# Mutating a nanobody against a peptidase A2 domain-containing protein

A leucine on a short helical stretch stands out at this site, its hydrophobic side chain flanked by a glutamate and an aspartate. It belongs to the target, a peptidase A2 domain-containing protein from Alphaproteobacteria, of which the sequence here may be one domain. The binder is a 116-residue nanobody. All structures and outcomes below are computed, and none is measured.

Target sequence: MRALTVLFAIVLSGCASQVLNSYVGKPVTEAMLDYGAPSNVIDLEDGRRAYQWTIHDTGTVAVPTTSTATVYGAGGTATAFGQSTSYVPYSETCVYTLTASQQGKAWIVDGFRKPRLACE

Starting nanobody: QVQLQESGGGLVQAGGSLRLSCVASGRLDDDYVMVWFRQAPGKERKFVAAIFEERIRYAESVKGRFTISRDNAKNTVHLQMNSLKPEDTAVYYCHSVNSITGDSYWGKGTQVTVSS

Predicted structure:
Amino acid sequence: MRALTVLFAIVLSGCASQVLNSYVGKPVTEAMLDYGAPSNVIDLEDGRRAYQWTIHDTGTVAVPTTSTATVYGAGGTATAFGQSTSYVPYSETCVYTLTASQQGKAWIVDGFRKPRLACE
Amino acid sequence: QVQLQESGGGLVQAGGSLRLSCVASGRLDDDYVMVWFRQAPGKERKFVAAIFEERIRYAESVKGRFTISRDNAKNTVHLQMNSLKPEDTAVYYCHSVNSITGDSYWGKGTQVTVSS
């Protein structure tokens, strides 16, 4: 009998995944109270629903830039080091998904989709 | 279909108070999550407060200063805003979410301006 070695990689869940996981077992209205209307509600083939919130994150990120220069003088040459900062625009669209099962009138969160790493 | 209309905005000095109202034209019952958002010029819309049944949420920046309340008999949600700061200057939007269907509606907004 072959022993199946299952490596449990302790994947450090990102902050968004921890927040999404915190809704499991709660009514989906808890997320609506925190974030407002979902952007999308999808009925799944198995009778569950997916609730999605779309967040547009835009701004700039500082990118340090190192430069060097040769300085000439009476004693010879020297290297000067300079730093500057470039501001690079970014735009991210992040979709956060909770899945839910119906229990009576309420929809109870039973899972989530792990978001893209950039959205953690 | 629900139509939402905000009122009660205006100009107020820092430290003052305003009471916003959101009146719904359709039936607004216990099945709706009611949310206040605000949007400062050139910024994204930000969550302020929400109410569903007896459950209430506030943004950290407004806790202790703002109070959300609901009057189902009048199809109205209120936002009592105390100890106002210049940073509270924004257009305030009422938002409703049907907790059963997920259908949502936005009001047209009301301007709040807090002078220093």

Numbering is sequential along each chain, with no antibody scheme. In the starting model, binder V33, A50 and F52 gather around that leucine, target L33. Binder R55 and R57 engage the neighboring acids, target E30 and D34, while binder D31 pairs with target K105. From CDR3, V97 rests on target A37 and the I100 backbone hydrogen-bonds to target R49.

Every mutation is in the binder. Each trial starts from the best design so far and is compared with it, and mutations are kept only where stated.

## Trial 1: V97N+T101Y

V97N+T101Y ranks far lower than the starting design. In CDR3, V97 packs against target A37 and T101 only grazes target V41, but the variant has no reliable pose. A polar amide may suit the alanine poorly, or the tyrosine may be too bulky. The pair does not separate these possibilities.

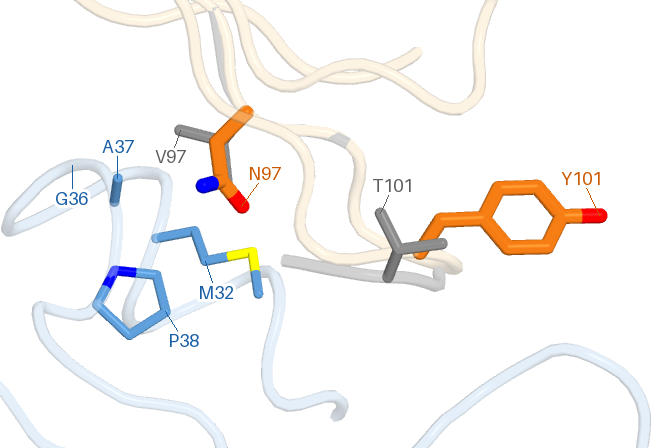
V97N+T101Y laid onto the earlier pose by target M32, G36, A37 and P38, with old side chains gray, new ones orange and target residues blue. In every panel, a dashed line is a polar contact in that particular model; only those that persist from model to model count as bonds in the text.

## Trial 2: F52I+R55I

F52I+R55I brings a large predicted loss. In CDR2, F52 covers target T29 and L33, while R55 hydrogen-bonds to T29, lies along E30 and L33, and forms a salt bridge with E30. The variant cannot be placed with confidence. Isoleucines offer neither an aromatic face nor a charge, and either absence could matter.

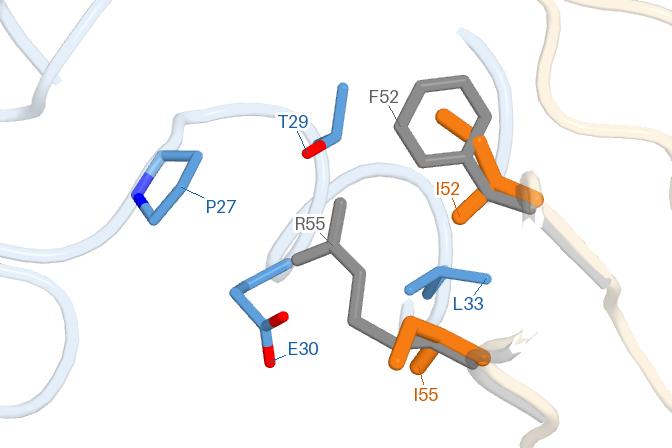
F52I+R55I laid onto the earlier pose, with target P27, T29, E30 and L33.

## Trial 3: S99D

By the score, S99D is far inferior. The CDR3 serine sits at the edge of contact with target T29 and M32, and with aspartate the binding pose becomes uncertain. Neither target residue can balance a negative charge, so the larger, charged group is plausibly hard to accommodate.

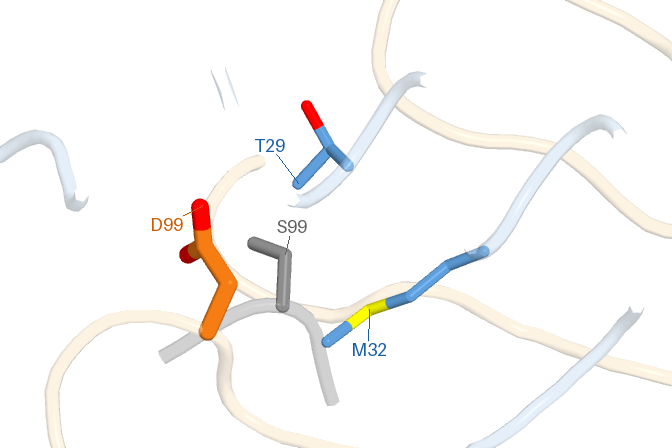
S99D beside target T29 and M32.

## Trial 4: D31K+V97W

D31K+V97W ranks much lower. D31 in CDR1 forms a salt bridge with target K105, and a lysine would set like charges together. Tryptophan is also far larger than the valine resting on target A37. No dependable complex emerges, and repulsion and crowding are both possible causes.

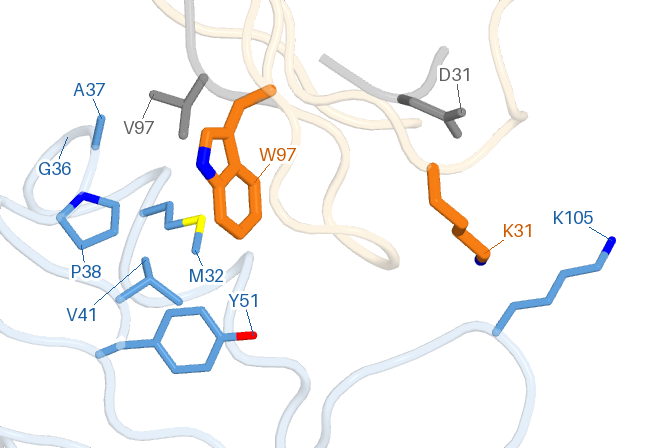
D31K+V97W with target M32, G36, A37, P38, V41, Y51 and K105.

## Trial 5: A50F+T101H

With A50F+T101H, the predicted loss is large. The methyl of A50 in CDR2 lies against target L33, whereas T101 hardly reaches target V41. The variant's placement is unresolved. A phenyl ring may occupy space the leucine needs, though the histidine's contribution is unknown.

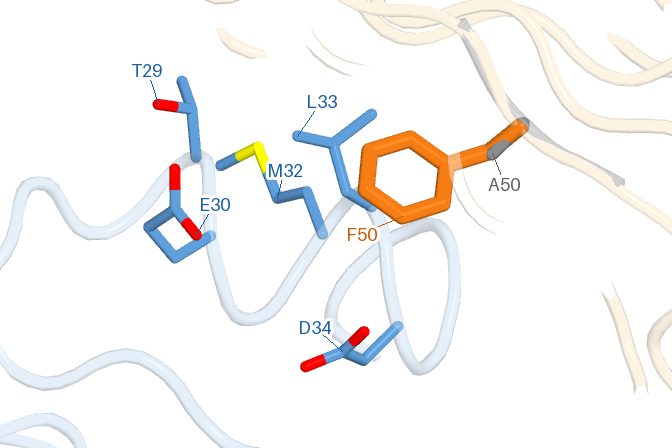
A50F laid onto the earlier pose, with target T29, E30, M32, L33 and D34.

## Trial 6: R55V

R55V ranks lower. Valine can supply neither the arginine's hydrogen bond to target T29 nor its salt bridge to target E30, and the model no longer settles on a convincing pose. This single mutation suggests that a short hydrophobic group cannot stand in for arginine's reach and polar tip.

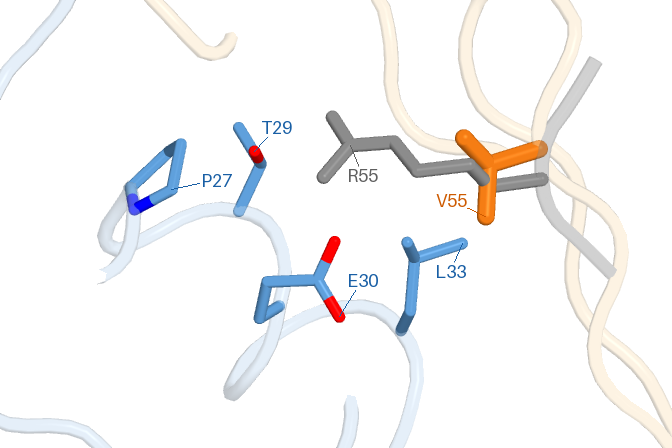
R55V near target P27, T29, E30 and L33.

## Trial 7: D29S+E54S

D29S+E54S is a predicted gain and becomes the best design so far. Neither position, in CDR1 and CDR2 respectively, holds a steady contact with the target before or after, so direct contacts do not explain it. Removing negative charge may ease the approach to target E30 and D34, or the serines may alter the loops. Both are carried forward, with no way to divide the credit.

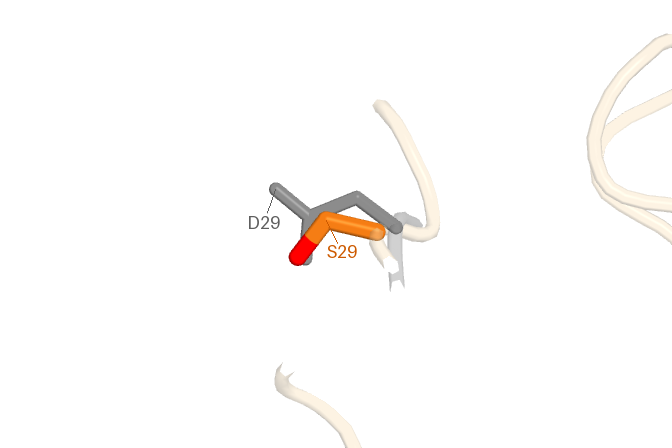
D29S, with no target residue close enough to be drawn.

## Trial 8: R57Y

R57Y is far inferior by the score. R57 in CDR2 makes salt bridges with target E30 and D34 while leaning on target L33. Tyrosine gives no trustworthy pose. Its ring could in principle cover a leucine, but it probably cannot replace a guanidinium group shared between acids.

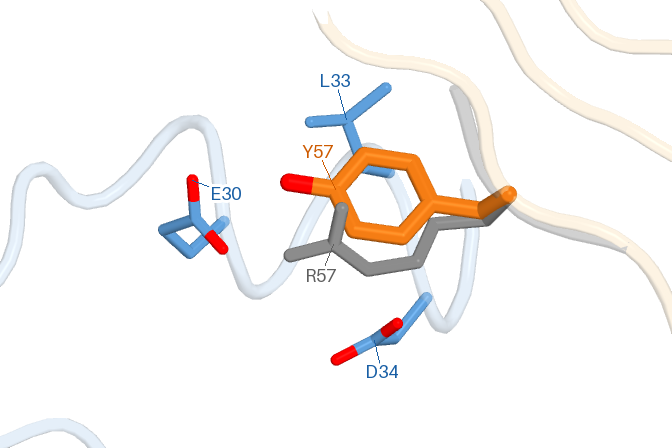
R57Y laid onto the earlier pose, with target E30, L33 and D34.

## Trial 9: F52H

F52H ranks far below the best design so far. Histidine still packs against target T29 and L33, as phenylalanine does. Elsewhere, a hydrogen bond that the current design makes from binder H95 to the backbone of target A37 disappears. A smaller, more polar ring may cover the leucine less well and shift the binder, so keeping the same neighbors need not mean keeping the same fit.

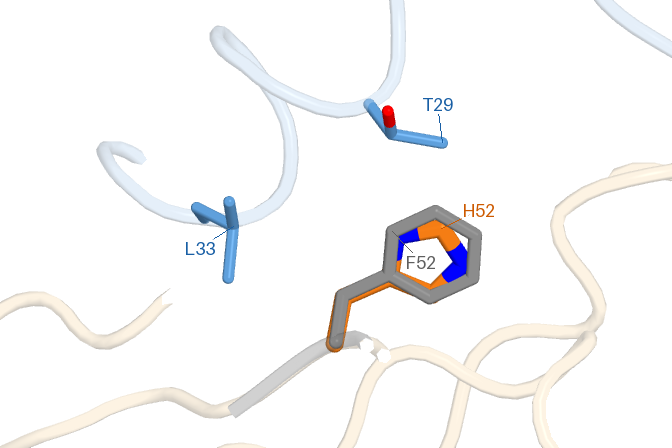
F52H against target T29 and L33.

## Trial 10: A50F+R55Y

A large predicted loss follows A50F+R55Y. These aromatic rings replace the small side chain against target L33 and the arginine that engages target T29 and E30, leaving the pose undetermined. Both variants containing A50F fare badly, but each carries another mutation, so crowding at position 50 remains a hypothesis.

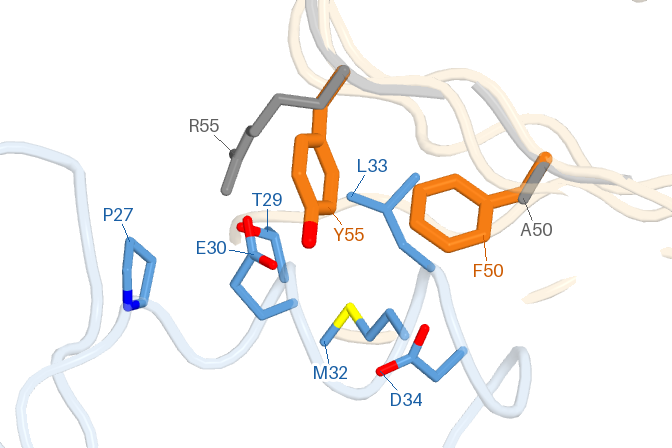
A50F+R55Y laid onto the earlier pose, with target P27, T29, E30, M32, L33 and D34.

## Trial 11: D31E+V97Y

D31E+V97Y ranks much lower. Glutamate keeps the charge that pairs with target K105 but moves it outward. Tyrosine adds bulk where V97 now touches target M32 as well as A37. The variant has no reliable placement. As with tryptophan, the ring may not fit, although the longer acid could also be responsible.

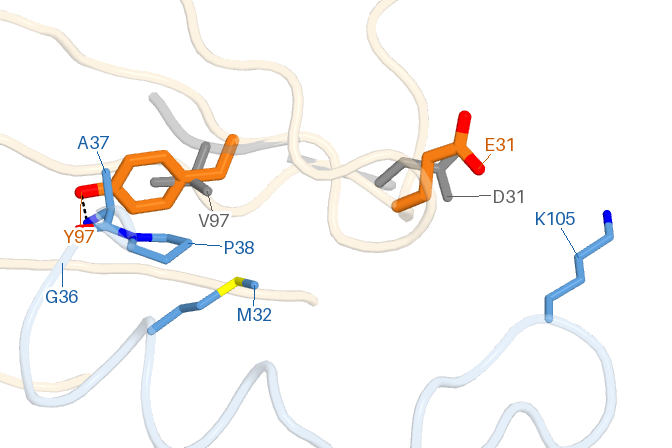
D31E+V97Y with target M32, G36, A37, P38 and K105.

## Trial 12: R57K

Swapping in lysine, R57K, is far inferior by the score. The positive charge remains, yet no convincing pose replaces the one in which arginine bridges target E30 and D34 and lies on L33. Taken with R57Y, this suggests that the position needs both charge and the broad, flat hydrogen-bonding group of arginine.

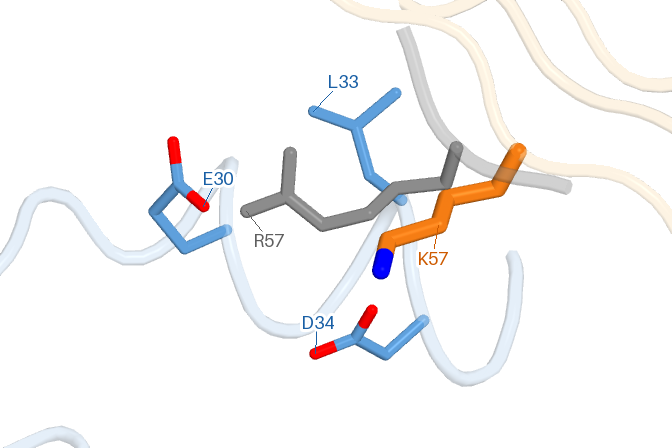
R57K near target E30, L33 and D34.

## Trial 13: V35L

V35L ranks higher and is carried forward. The CDR1 valine only brushes target M32 and G36, whereas leucine packs against G36. Glycine has no side chain, so a slightly longer hydrophobic group plausibly fills the space over its backbone. The predicted gain comes even though binder H95 loses its hydrogen bond and its packing with target A37.

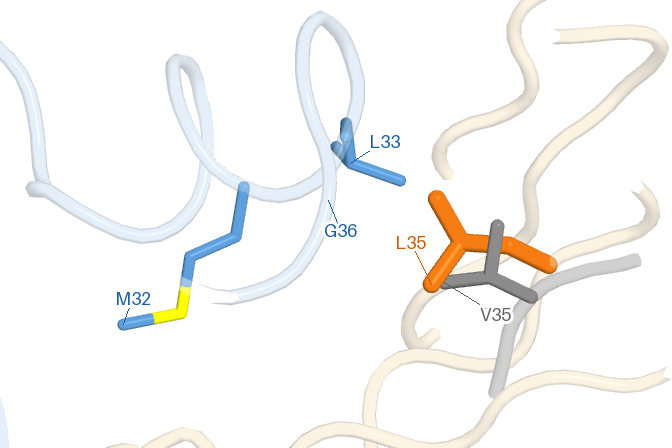
V35L beside target M32, L33 and G36.

## Trial 14: S99M

S99M gives a large predicted loss. Serine makes only glancing contact with target T29 and M32, and methionine leaves the complex without a well-defined pose. Since an acid and a flexible hydrophobic chain both fare badly here, limited room is a likelier common cause than charge.

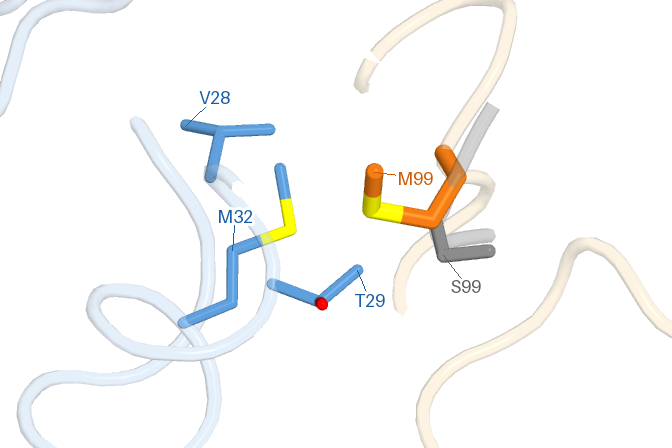
S99M near target V28, T29 and M32.

## Trial 15: S99I

S99I is inferior by the score. Isoleucine does pack against target T29, which serine scarcely reaches, but the added contact brings no overall benefit. Every replacement tried here is larger than serine and ranks lower, consistent with a tight spot or a loop shape that prefers the small residue.

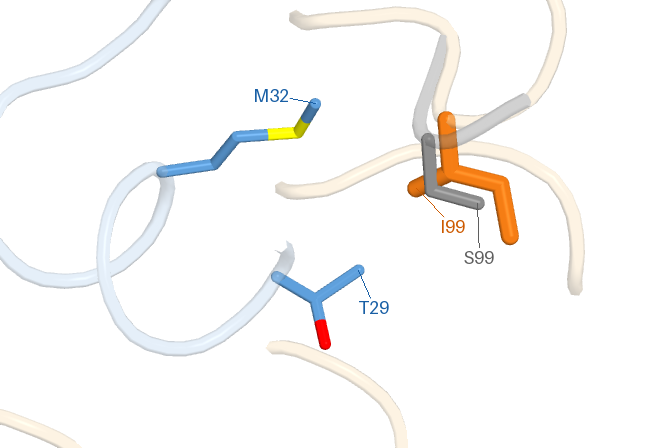
S99I beside target T29 and M32.

## Trial 16: R55S

R55S ranks lower. Serine retains only faint contact with target E30 and L33, giving up the salt bridge to E30 and the hydrogen bond to T29. Binder L35 also comes away from target G36. Polar or hydrophobic, a short side chain seems unable to do the arginine's work.

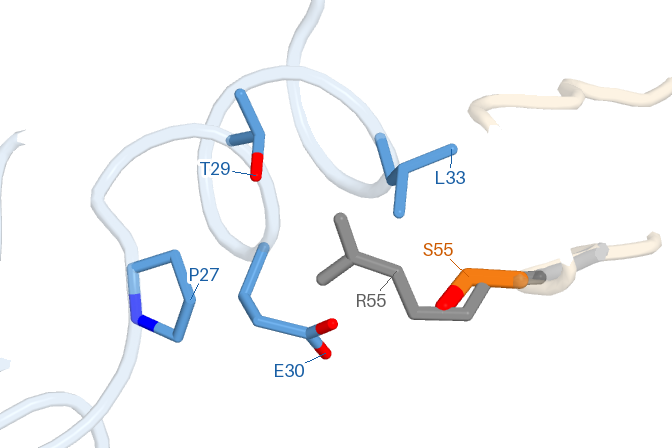
R55S with target P27, T29, E30 and L33.

## Trial 17: G102A

G102A yields a predicted gain and joins the best design so far. The CDR3 glycine is just within reach of target A37, P38 and V41, while alanine packs against P38. Binder H95 also regains its hydrogen bond to the backbone of target A37. The methyl probably fills a small gap by the proline, and it may also steady CDR3 by restricting the backbone.

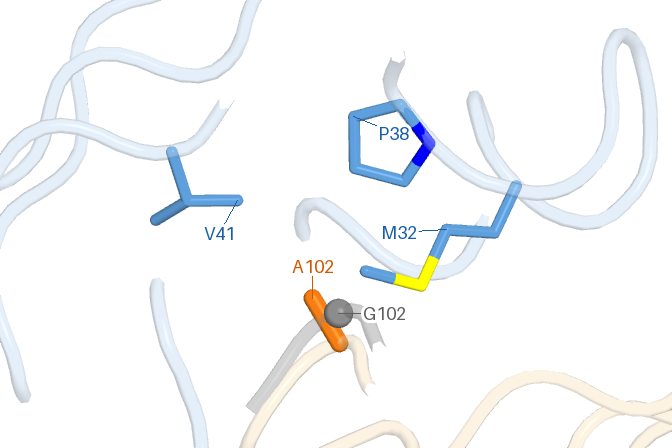
G102A near target M32, P38 and V41.

## Trial 18: S104I

S104I is a predicted loss. In CDR3, isoleucine turns serine's marginal contact with target A37 into packing. Binder F37 gains contact with target G36, binder H95 with target A37, and binder A102 with target V41.

In exchange, binder V33 leaves target L33, binder V97 leaves target G36, and the H95 hydrogen bond breaks. The extra bulk appears to shift the binder toward the target's loop at the expense of more useful contacts.

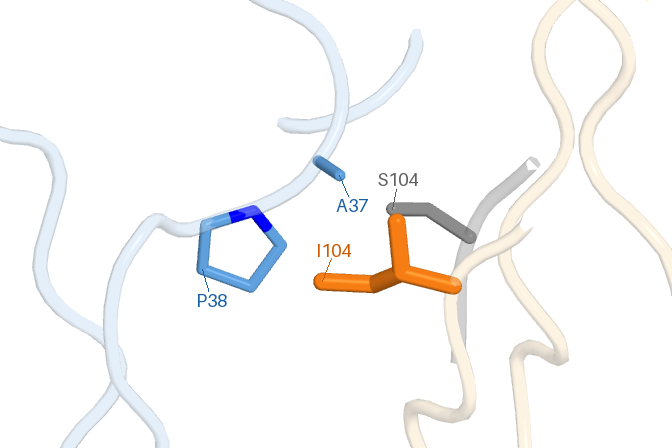
S104I beside target A37 and P38.

## Trial 19: V97A

V97A ranks lower than the best design so far. Valine at this stage spans target M32, G36 and A37, while alanine keeps only A37. Removing the branches probably leaves a gap. Valine thus outranks every alternative tried here, although only alanine is tested alone.

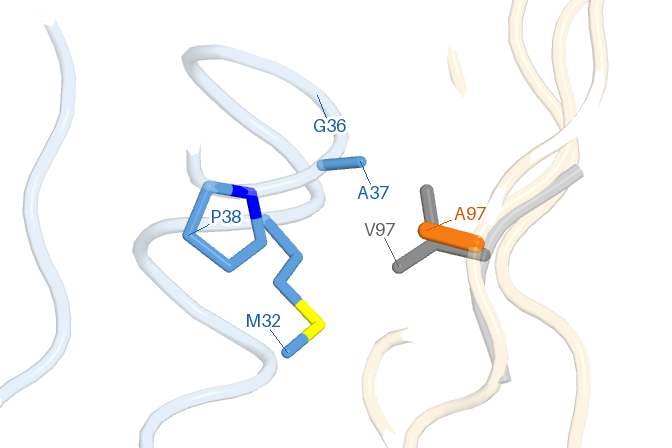
V97A with target M32, G36, A37 and P38.

## The resulting design

The best design overall carries D29S+E54S+V35L+G102A. It ranks far higher than the starting nanobody, and its interface is predicted with confidence.

Final nanobody: QVQLQESGGGLVQAGGSLRLSCVASGRLSDDYVMLWFRQAPGKERKFVAAIFESRIRYAESVKGRFTISRDNAKNTVHLQMNSLKPEDTAVYYCHSVNSITADSYWGKGTQVTVSS

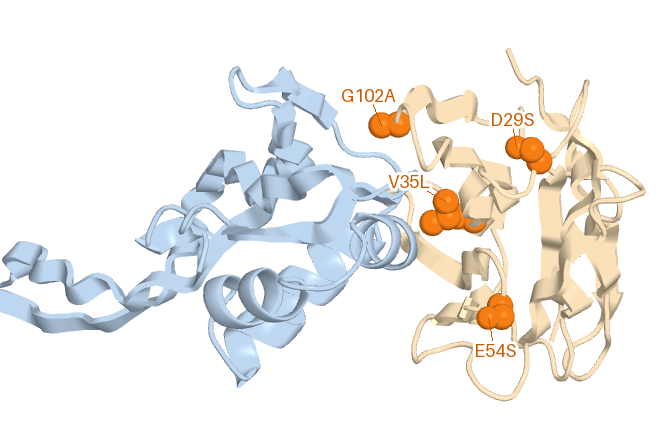
The whole final complex, with the target pale blue, the binder pale orange and side chains that differ from the start as orange spheres.

## What this target wants from a binder

The predictions favor a hydrophobic enclosure for target L33, built from binder V33, A50 and F52, with phenylalanine clearly preferred over histidine at 52. Beside it, they favor arginines at binder positions 55 and 57. R55 serves target T29 and E30, and R57 spans target E30 and D34, where even lysine is a poor substitute.

Along target M32, G36, A37 and P38, the models prefer modest hydrophobic side chains: leucine at binder position 35, valine at 97 and alanine at 102. Polar links complete the modelled interface, from binder H95 to the target A37 backbone, from the binder I100 backbone to target R49, and from binder D31 to target K105. D31 is never varied alone, so its individual importance is uncertain. Serines at binder positions 29 and 54 are favored as a pair over the original acids.

The predictions argue against replacing either arginine, enlarging binder S99, placing isoleucine at 104 or trimming V97. Large rings at binder positions 50, 97 and 101 are also suspect, though that evidence comes only from paired mutations. Added packing is favored where it fills a small gap and leaves the contacts around target L33 in place.